Designing a minibinder against an acyltransferase from uncultured Muribaculum sp.

This site on the acyltransferase poses a problem of mixed chemistry. It consists mostly of strands and loops, where leucine, isoleucine, valine and tyrosine lie among acidic and basic side chains. A binder has to cover the nonpolar groups while leaving each nearby charge either a partner or access to water. The candidate is an 86-residue minibinder that meets the site with five strands and their loops.

Target sequence: MGISKYLTQWKYRINPFKTLYFNFKYLPFKDAIIFPFLIANHVILRCLDGNVLIEAPYKRGMVRIGFRDMGIQNEKDRKTIIDLRSGSSLIFRGKASIGGGARLYTKGVLSIGDDFYLSLNSTIIAHDYVSIGNNVTVGWDSLIMDTDFHKVYNLGSMQPYSMTSPITIQDHCWICNSCQILKGSNIPEDSIIASMSLVNRELSTPPHSLLAGIPVQLKKTGITHKR

Starting binder: MRVEESRHNNAVRLRLEIEGRPIRVILPFRPDGVRALIIDTDPRGRERVRFVPAEDAADRLRLSDRARRELRRLLRAVVRSFLAAR

Backbone model:
Amino acid sequence: MGISKYLTQWKYRINPFKTLYFNFKYLPFKDAIIFPFLIANHVILRCLDGNVLIEAPYKRGMVRIGFRDMGIQNEKDRKTIIDLRSGSSLIFRGKASIGGGARLYTKGVLSIGDDFYLSLNSTIIAHDYVSIGNNVTVGWDSLIMDTDFHKVYNLGSMQPYSMTSPITIQDHCWICNSCQILKGSNIPEDSIIASMSLVNRELSTPPHSLLAGIPVQLKKTGITHKR
Amino acid sequence: MRVEESRHNNAVRLRLEIEGRPIRVILPFRPDGVRALIIDTDPRGRERVRFVPAEDAADRLRLSDRARRELRRLLRAVVRSFLAAR
């Protein structure tokens, strides 16, 4: 029990070498010495062939990757992975928290607005384009994925359907736990997507809506959340 | 039009002031073509972010015809310069 608690504390502490490497790889010297990025010990920097940009005033620790966001997280939780393929860009337009066990994969462009929170074990796959607005919260075990990964053909014409379609999550959305946000999703501002829901299309619902289901349906309007 | 350009890690960042409005354009590295991430503010003061082909970027902004032509020329020059340095 004592050694388990020690390993958990270590897992979620800053890794000085990964943090140094990440900041100086992606930022000019004058900005890197501020250390806008903090990387936790367990984080796997699987592929860093893409680019990372901060399009906001630099502040120390404004982007935190792999840290503990829930008290139940321990040393056995899955590792955070950052995988940036050649030609890709990860763009932070403000402060962000990428929680322990979360995973980011991009071959295209992933743009993340200010005050972003991605909780335990949630995954973002940006094969083409994923745009996340300001003040967005993504609960645990959720998936955001703009690709089918495989081509699908019309049998008659043998014309391929588009493998990707952009995702937009507008400002002040709360994606609750265990949701799937699939290619072509566009979620209006101030929306709440209830737990265990599927979004797979452009939504025409008004701001301040609660949506739920597989696929989502409008359940209530005139609601909001505070983070 | 005021223009501040910076380059780092195969991306070009443009901070522009056009007709009194701040506009940011990011041209990230892409091996399959050049698209532009356009960041501006709508009349409500909310940030808008769009990712479009670089040649279309000026047309996606509400600008006077003169400003649109000037921006189009700038973006073409920046893209040409960026690709030549590769």
């Amino acid at each position: 029990m004592g050694i388990s608690k020690y390993l958990t504390q270590w897992k979620y502490r800053i890794n000085p070498f990964k943090t140094l490497y990440f900041n100086f790889k992606y930022l000019p010297f004058k900005d890197a010495i501020i250390f806008p990025f903090l990387i936790a010990n367990h984080v796997i920097l699987r592929c860093l062939d893409g680019n990372v940009l901060i399009e906001a005033p630099y502040k120390r620790g404004m982007v935190r990757i792999g840290f503990r966001d829930m008290g139940i997280q321990n040393e056995k939780d899955r590792k955070t992975i950052i995988d940036l393929r050649s030609g890709s860009s990860l763009i932070f337009r403000g402060k962000a928290s990428i929680g322990g066990g979360a995973r980011l994969y991009t071959k295209g462009v992933l743009s993340i607005g200010d005050d972003f929170y991605l909780s335990l074990n949630s995954t973002i796959i940006a094969h083409d384009y994923v745009s996340i607005g300001n003040n967005v919260t993504v609960g645990w075990d959720s998936l955001i994925m703009d690709t089918d990964f495989h081509k699908v053909y019309n049998l008659g014409s043998m014309q391929p359907y588009s493998m990707t379609s952009p995702i937009t999550i507008q400002d002040h959305c709360w994606i609750c736990n265990s949701c799937q946000i699939l290619k072509g999703s566009n979620i209006p501002e101030d929306s709440i997507i209830a737990s265990m829901s599927l979004v797979n299309r452009e939504l025409s619902t008004p701001p301040h809506s609660l949506l739920a289901g597989i696929p989502v349906q409008l359940k209530k309007t005139g609601i909001t959340h505070k983070r | 039009m005021r223009v501040e350009e910076s380059r780092h890690n195969n991306a070009v960042r443009l901070r522009l002031e056009i007709e009194g409005r701040p506009i940011r354009v990011i041209l990230p590295f892409r091996p399959d073509g050049v698209r532009a991430l356009i960041i501006d503010t709508d009349p409500r003061g909310r940030e808008r972010v769009r990712f479009v082909p670089a040649e279309d970027a000026a047309d996606r902004l509400r600008l006077s015809d003169r400003a649109r032509r000037e921006l189009r020329r700038l973006l073409r020059a920046v893209v040409r310069s960026f690709l030549a340095a590769r």

All structures, and all judgments of whether binding rises, falls or holds, are computed rather than measured. Each design is made from the best so far, called the template, and compared with it. Edits are always in the binder.

Design 1. The Phe29Thr/Glu47Ser/Phe51Ile variant is predicted to reduce affinity greatly. On binder strand 5, Glu47 forms a salt bridge with target Arg93, where serine offers only a hydrogen bond. Ile51 keeps the phenylalanine's partners, target Val109 and Tyr129, while Thr29 on strand 3 nearly loses contact with target Gly87. Lost charge pairing and smaller side chains could both matter, but this design cannot separate them.

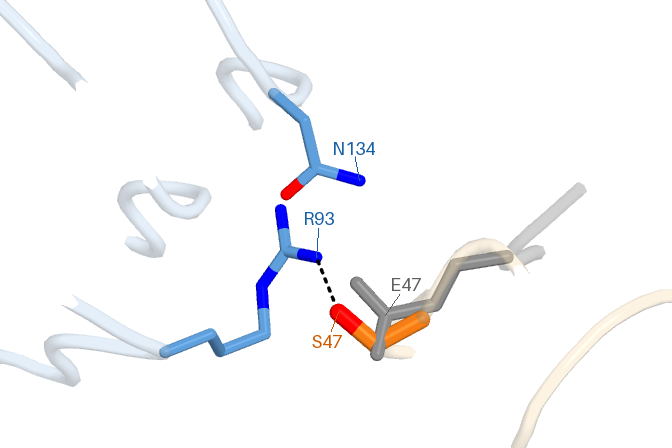
Glu47Ser beside target Arg93 and Asn134, with the old side chain gray, the new one orange and target residues blue. The close-ups each come from a single predicted structure, whose polar contacts are dashed; the text goes by what most predictions agree on, which may be fewer bonds.

Design 2. The edits assessed are His8Glu/Arg15Lys/Pro31Thr, and the computed verdict is neutral, so the template stays. His8, on binder strand 1, hydrogen-bonds to the backbone of target Tyr26 and lies against target Tyr26, Leu27 and Pro28; glutamate only grazes the last. Lys15, on strand 2, drops the arginine's salt bridge to target Glu55, and loop residue Thr31 loses a marginal contact with target Gly87. These interactions appear dispensable in this template.

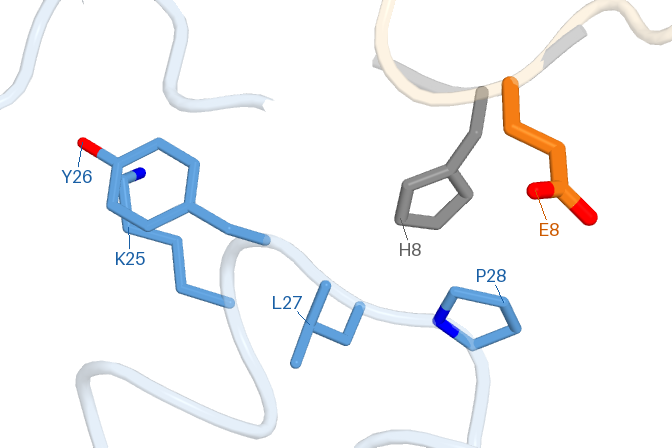
His8Glu beside target Lys25, Tyr26, Leu27 and Pro28.

Design 3. Introduce His8Thr/Ala11Leu/Arg24Tyr and you get a large decline in predicted binding. Arg24, on binder strand 3, holds target Glu55 by a salt bridge, a backbone hydrogen bond and packing, whereas tyrosine hardly reaches it. Thr8 gives up the histidine's contacts and just brushes target Asn51. On strand 2, Leu11 adds target Asn51 to the alanine's contact with Leu53, which binder Ile26 now also meets. The extra packing apparently fails to compensate.

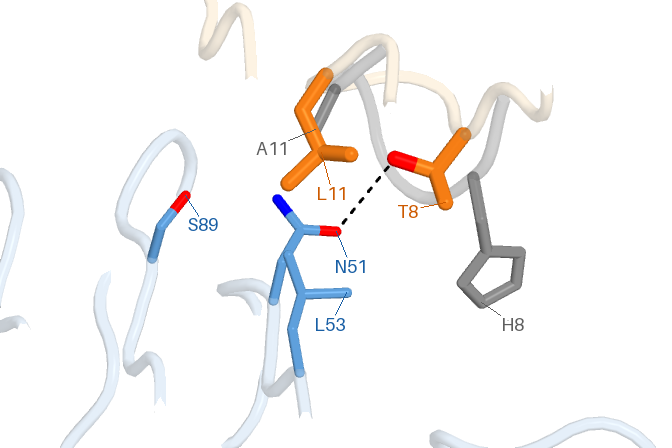
His8Thr/Ala11Leu near target Asn51, Leu53 and Ser89, with the old binder laid onto the new pose.

Design 4. For the Ile26Glu variant, the verdict is a severely impaired binder, as modelled. Ile26, on binder strand 3, rests against target Glu55. The variant has no reliable placement on the target, so its contacts cannot be read. A likely cause is that the edit replaces nonpolar surface with a carboxylate beside another carboxylate.

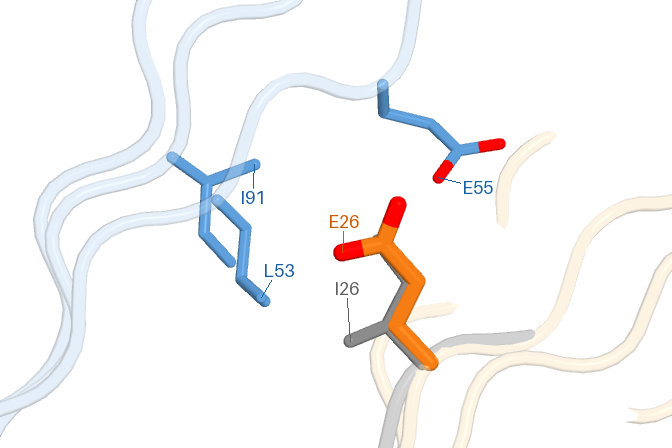
Ile26Glu near target Leu53, Glu55 and Ile91, with the variant laid onto the earlier design's pose.

Design 5. Arg13Glu/Phe29Leu/Leu37Pro is computed to be a strongly affinity-reducing change, leaving no dependable model of the complex. In the template, Arg13 on strand 2 binds target Glu55 and the Ile54 backbone, Phe29 meets target Gly87, and Leu37 on strand 4 covers target Ile91 and Tyr129. The charge reversal may repel Glu55, and proline, which lacks an amide hydrogen, may disrupt its strand.

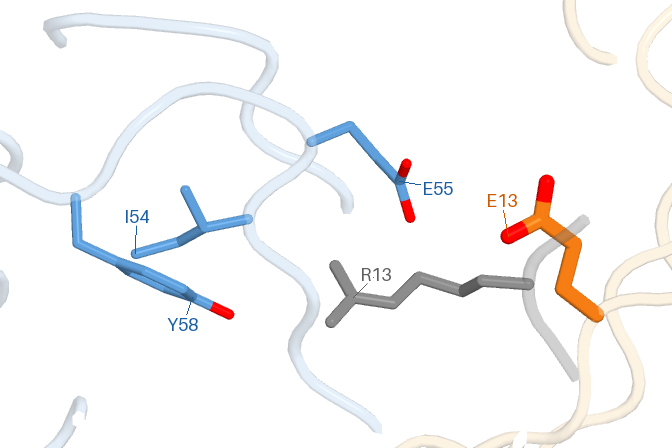
Arg13Glu beside target Ile54, Glu55 and Tyr58.

Design 6. Phe51Ile is assessed alone, and the verdict is a large predicted loss. Both side chains lie against target Val109 and Tyr129, so the contacts do not explain the result. In this template, the edit is costly even without its companions from design 1.

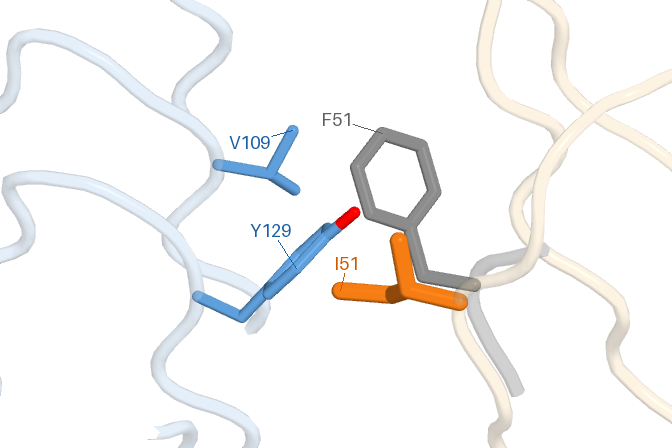
Phe51Ile beside target Val109 and Tyr129.

Design 7. Make Arg24Met/Leu37His/Arg44His and expected binding falls steeply. Met24 still touches target Glu55 but cannot supply the arginine's salt bridge, and the backbone hydrogen bond goes too. His37 keeps target Ile91 and trades packing against Tyr129 for a hydrogen bond to Ser111. In a binder loop, His44 loses the salt bridge to target Glu189. Any of these changes could contribute.

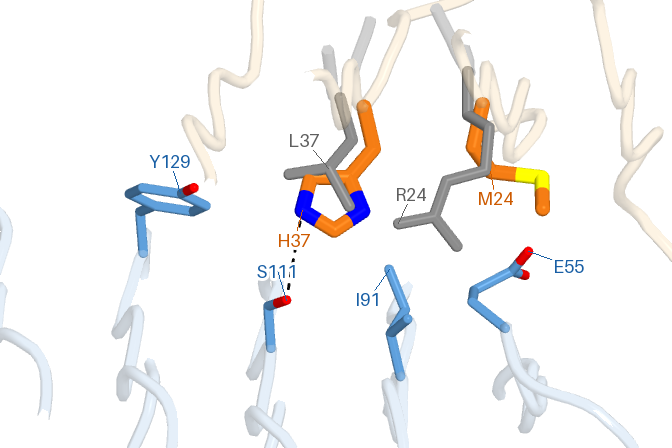
Leu37His/Arg24Met among target Glu55, Ile91, Ser111 and Tyr129.

Design 8. The Arg13Met variant is predicted to be an equivalent binder and is not carried forward. Methionine lies against target Glu55, replacing the arginine's salt bridge to that residue and its hydrogen bond to the target Ile54 backbone. Polar interactions must repay the cost of shedding water, which may be why simple packing serves about as well.

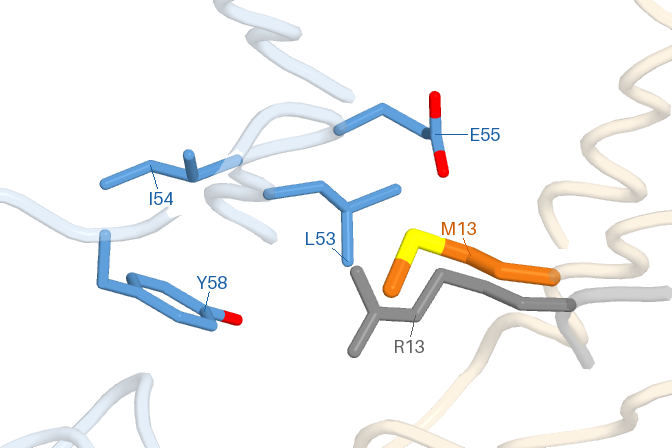
Arg13Met beside target Leu53, Ile54, Glu55 and Tyr58.

Design 9. In the modelled complex, Arg24Ser is an affinity-enhancing change, and the variant becomes the template. Serine replaces the arginine's extensive hold on target Glu55 with a hydrogen bond. Binder His8 leaves target Tyr26, Leu27 and Pro28 for Leu53, binder Ile26 also reaches Leu53, and binder Arg15 gains a hydrogen bond to the target Ile54 backbone. A short polar side chain may let the binder settle better against this target strand while still satisfying Glu55.

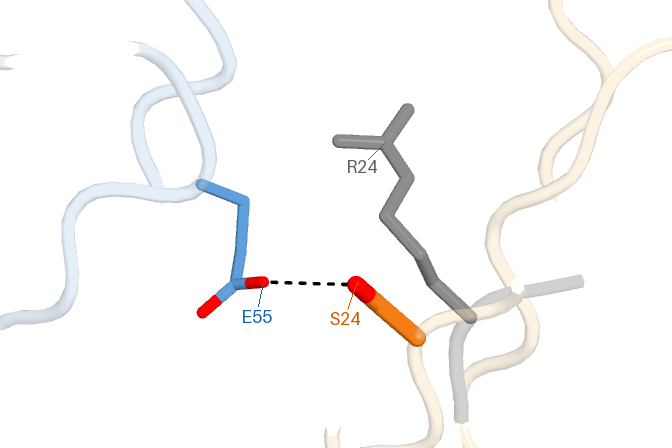
Arg24Ser beside target Glu55.

Design 10. Asn9Lys/Asn10Asp/Arg13Gln receives a computed verdict of a gain, and all three edits join the template. In the binder loop, the backbone hydrogen bond with target Asn51 passes from position 9 to Asp10, while Lys9 bonds to the backbone of target Asp49. Gln13 keeps the bond to the target Ile54 backbone, exchanges the Glu55 salt bridge for a hydrogen bond and adds packing against Leu53. The benefit plausibly comes from this extended network, though no single edit can be credited.

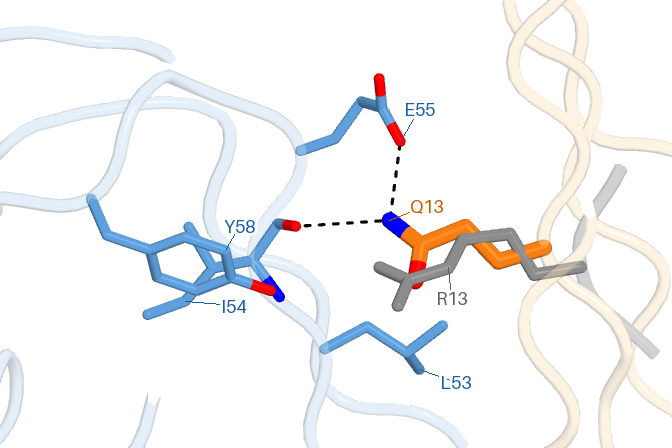
Arg13Gln beside target Leu53, Ile54, Glu55 and Tyr58.

Design 11. Introduce His8Met and the result is a decline in predicted binding. Methionine keeps the histidine's contact with target Leu53 and adds Asn51, but its neighbours rearrange. Binder Lys9, Asp10 and Gln13 lose their backbone hydrogen bonds with target Asp49, Asn51 and Ile54, respectively. Binder Asp10 turns to target Gly87 and binder Ile26 regains target Glu55, which seems a poor exchange for that network.

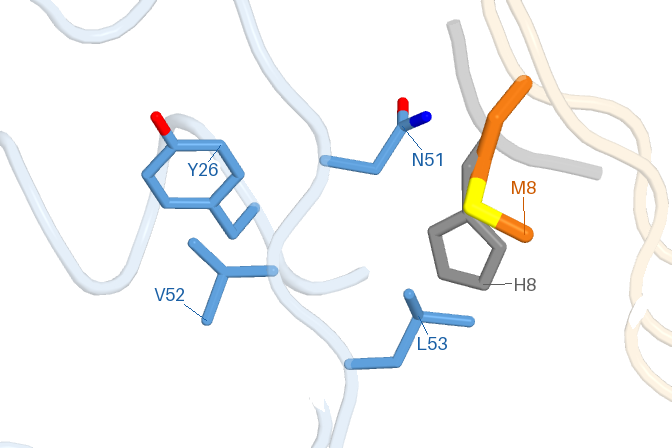
His8Met beside target Tyr26, Asn51, Val52 and Leu53.

Design 12. For Pro28Ala/Ile39Met/Glu47Trp, the prediction is a greatly impaired binder. Trp47 makes no lasting contact, whereas glutamate packs and pairs with target Arg93 and hydrogen-bonds to Asn134. On binder strand 3, Ala28 loses the proline's packing against target Ser89 and Val109, and Arg30 loses its bond to the target Lys107 backbone. Met39, on strand 4, retains target Glu55 and Arg93, so suspicion falls mainly on the other two edits.

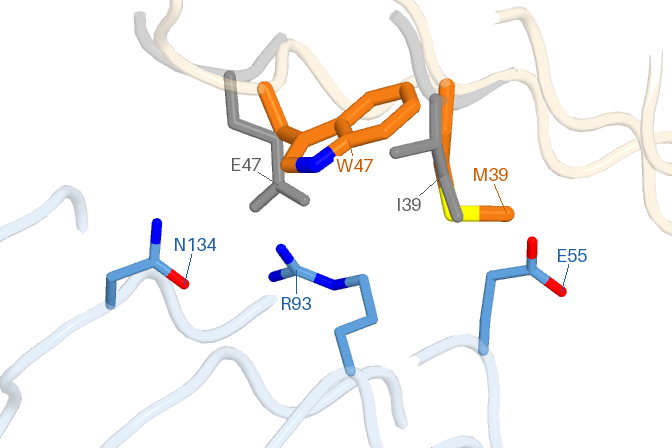
Ile39Met/Glu47Trp beside target Glu55, Arg93 and Asn134.

Design 13. The Asp10Pro/Glu47Asn/Phe51Val variant is expected to reduce affinity sharply, and it cannot be placed on the target with confidence. The old contacts suggest possible causes. Proline may disturb the backbone hydrogen bond with target Asn51, asparagine has no charge to offer target Arg93, and valine presents less surface to target Val109 and Tyr129.

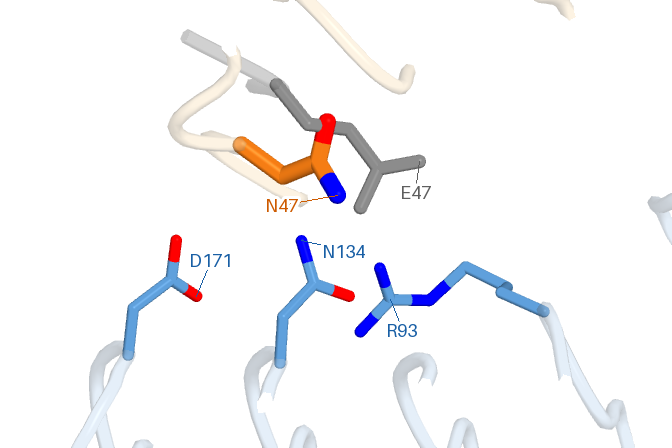
Glu47Asn beside target Arg93, Asn134 and Asp171.

Design 14. The edits assessed are Ser6Gln/Phe51Ile/Arg62Pro, and the verdict is a predicted gain, so all three enter the template. On binder strand 1, Gln6 reaches target Pro28, where serine has no steady contact. Ile51 again keeps target Val109 and Tyr129, and loop position 62 has no stable target partner before or after. Binder Arg15 adds packing against target Glu55 and binder Arg35 bonds to the target Asp128 backbone, while binder Leu37 leaves target Ile91. Compare design 6, where Phe51Ile alone is very costly: either the accompanying edits outweigh that cost or the altered template accommodates isoleucine.

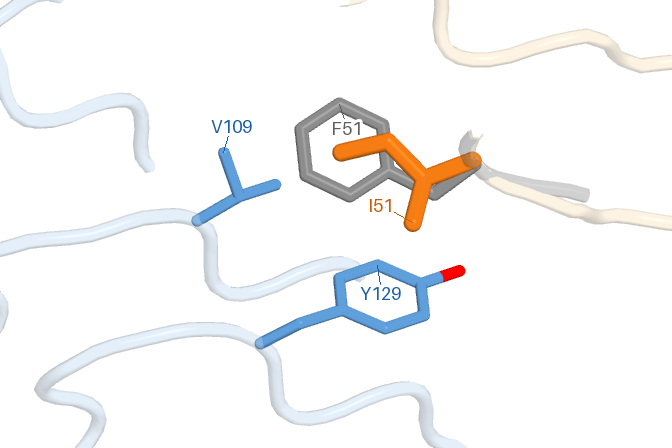
Phe51Ile beside target Val109 and Tyr129.

Design 15. Make Glu47Ile and modelled binding declines. Isoleucine only skims target Arg93 and Asn134, forfeiting the glutamate's salt bridge, packing and hydrogen bond. Because the edit stands alone, it is the clearest evidence that this position benefits from glutamate, probably through its carboxylate.

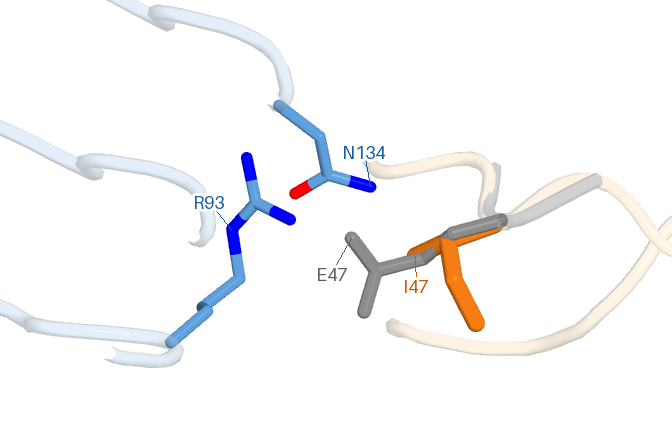
Glu47Ile beside target Arg93 and Asn134.

Design 16. For Gln13Glu/Arg15Asn/Arg30Trp, the computed verdict is a much poorer binder. Glu13 loses the glutamine's hydrogen bonds and puts a negative charge near target Glu55, while Asn15 gives up the salt bridge to that residue and the bond to the target Ile54 backbone. Trp30 trades a bond to the target Lys107 backbone for packing against Gly108 and Val109. Repulsion at Glu55 is a plausible cause, consistent with design 5, although neither design isolates it.

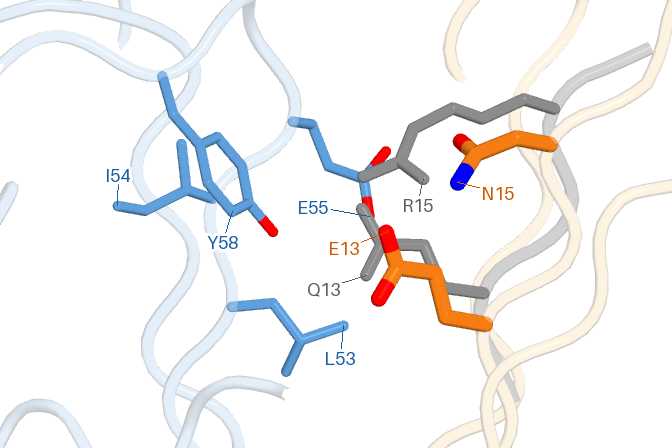
Gln13Glu/Arg15Asn beside target Leu53, Ile54, Glu55 and Tyr58.

The best overall is design 14, which carries Ser6Gln/Asn9Lys/Asn10Asp/Arg13Gln/Arg24Ser/Phe51Ile/Arg62Pro. It is predicted to bind far better than the starting binder, and its interface is modelled with confidence.

Final binder: MRVEEQRHKDAVQLRLEIEGRPISVILPFRPDGVRALIIDTDPRGRERVRIVPAEDAADRLPLSDRARRELRRLLRAVVRSFLAAR

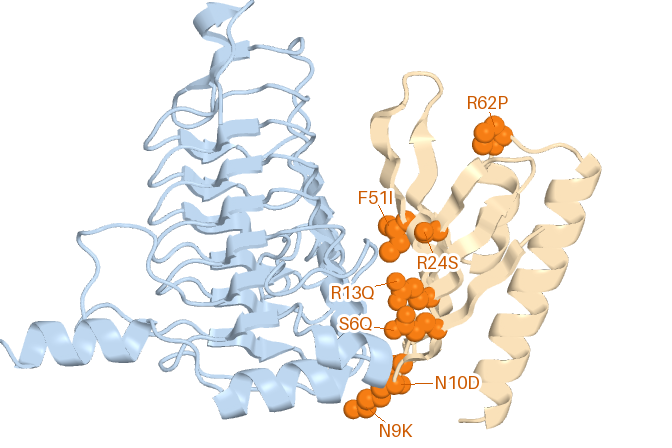
The whole final complex, with the target pale blue, the binder pale orange and the side chains that differ from the start as orange spheres.

The predictions favor a binder that follows the target from Asp49 to Glu55 with hydrogen bonds, many involving backbone. Binder Lys9, Asp10, Gln13, Arg15 and Ser24 supply them, and the most direct evidence supports a small polar residue at position 24. Target Glu55 does not need every available salt bridge, since neutral donors serve well at binder positions 13 and 24. On the other side of the interface, the predictions favor glutamate at binder position 47, facing target Arg93 and Asn134. Binder Arg35 and Arg46 pair with target Asp128 and Glu189, though neither is tested by an edit.

Packing completes the interface. Binder His8 and Ile26 cover target Leu53, and nonpolar binder Pro28, Leu37 and Ile51 cover the patch formed by target Val109 and Tyr129. Position 51 depends on context, with phenylalanine preferred in the only isolated comparison. The predictions argue against acidic side chains near target Glu55, at binder position 26 and probably 13, against removing the carboxylate at position 47, and against adding hydrophobic contact at the expense of backbone hydrogen bonds.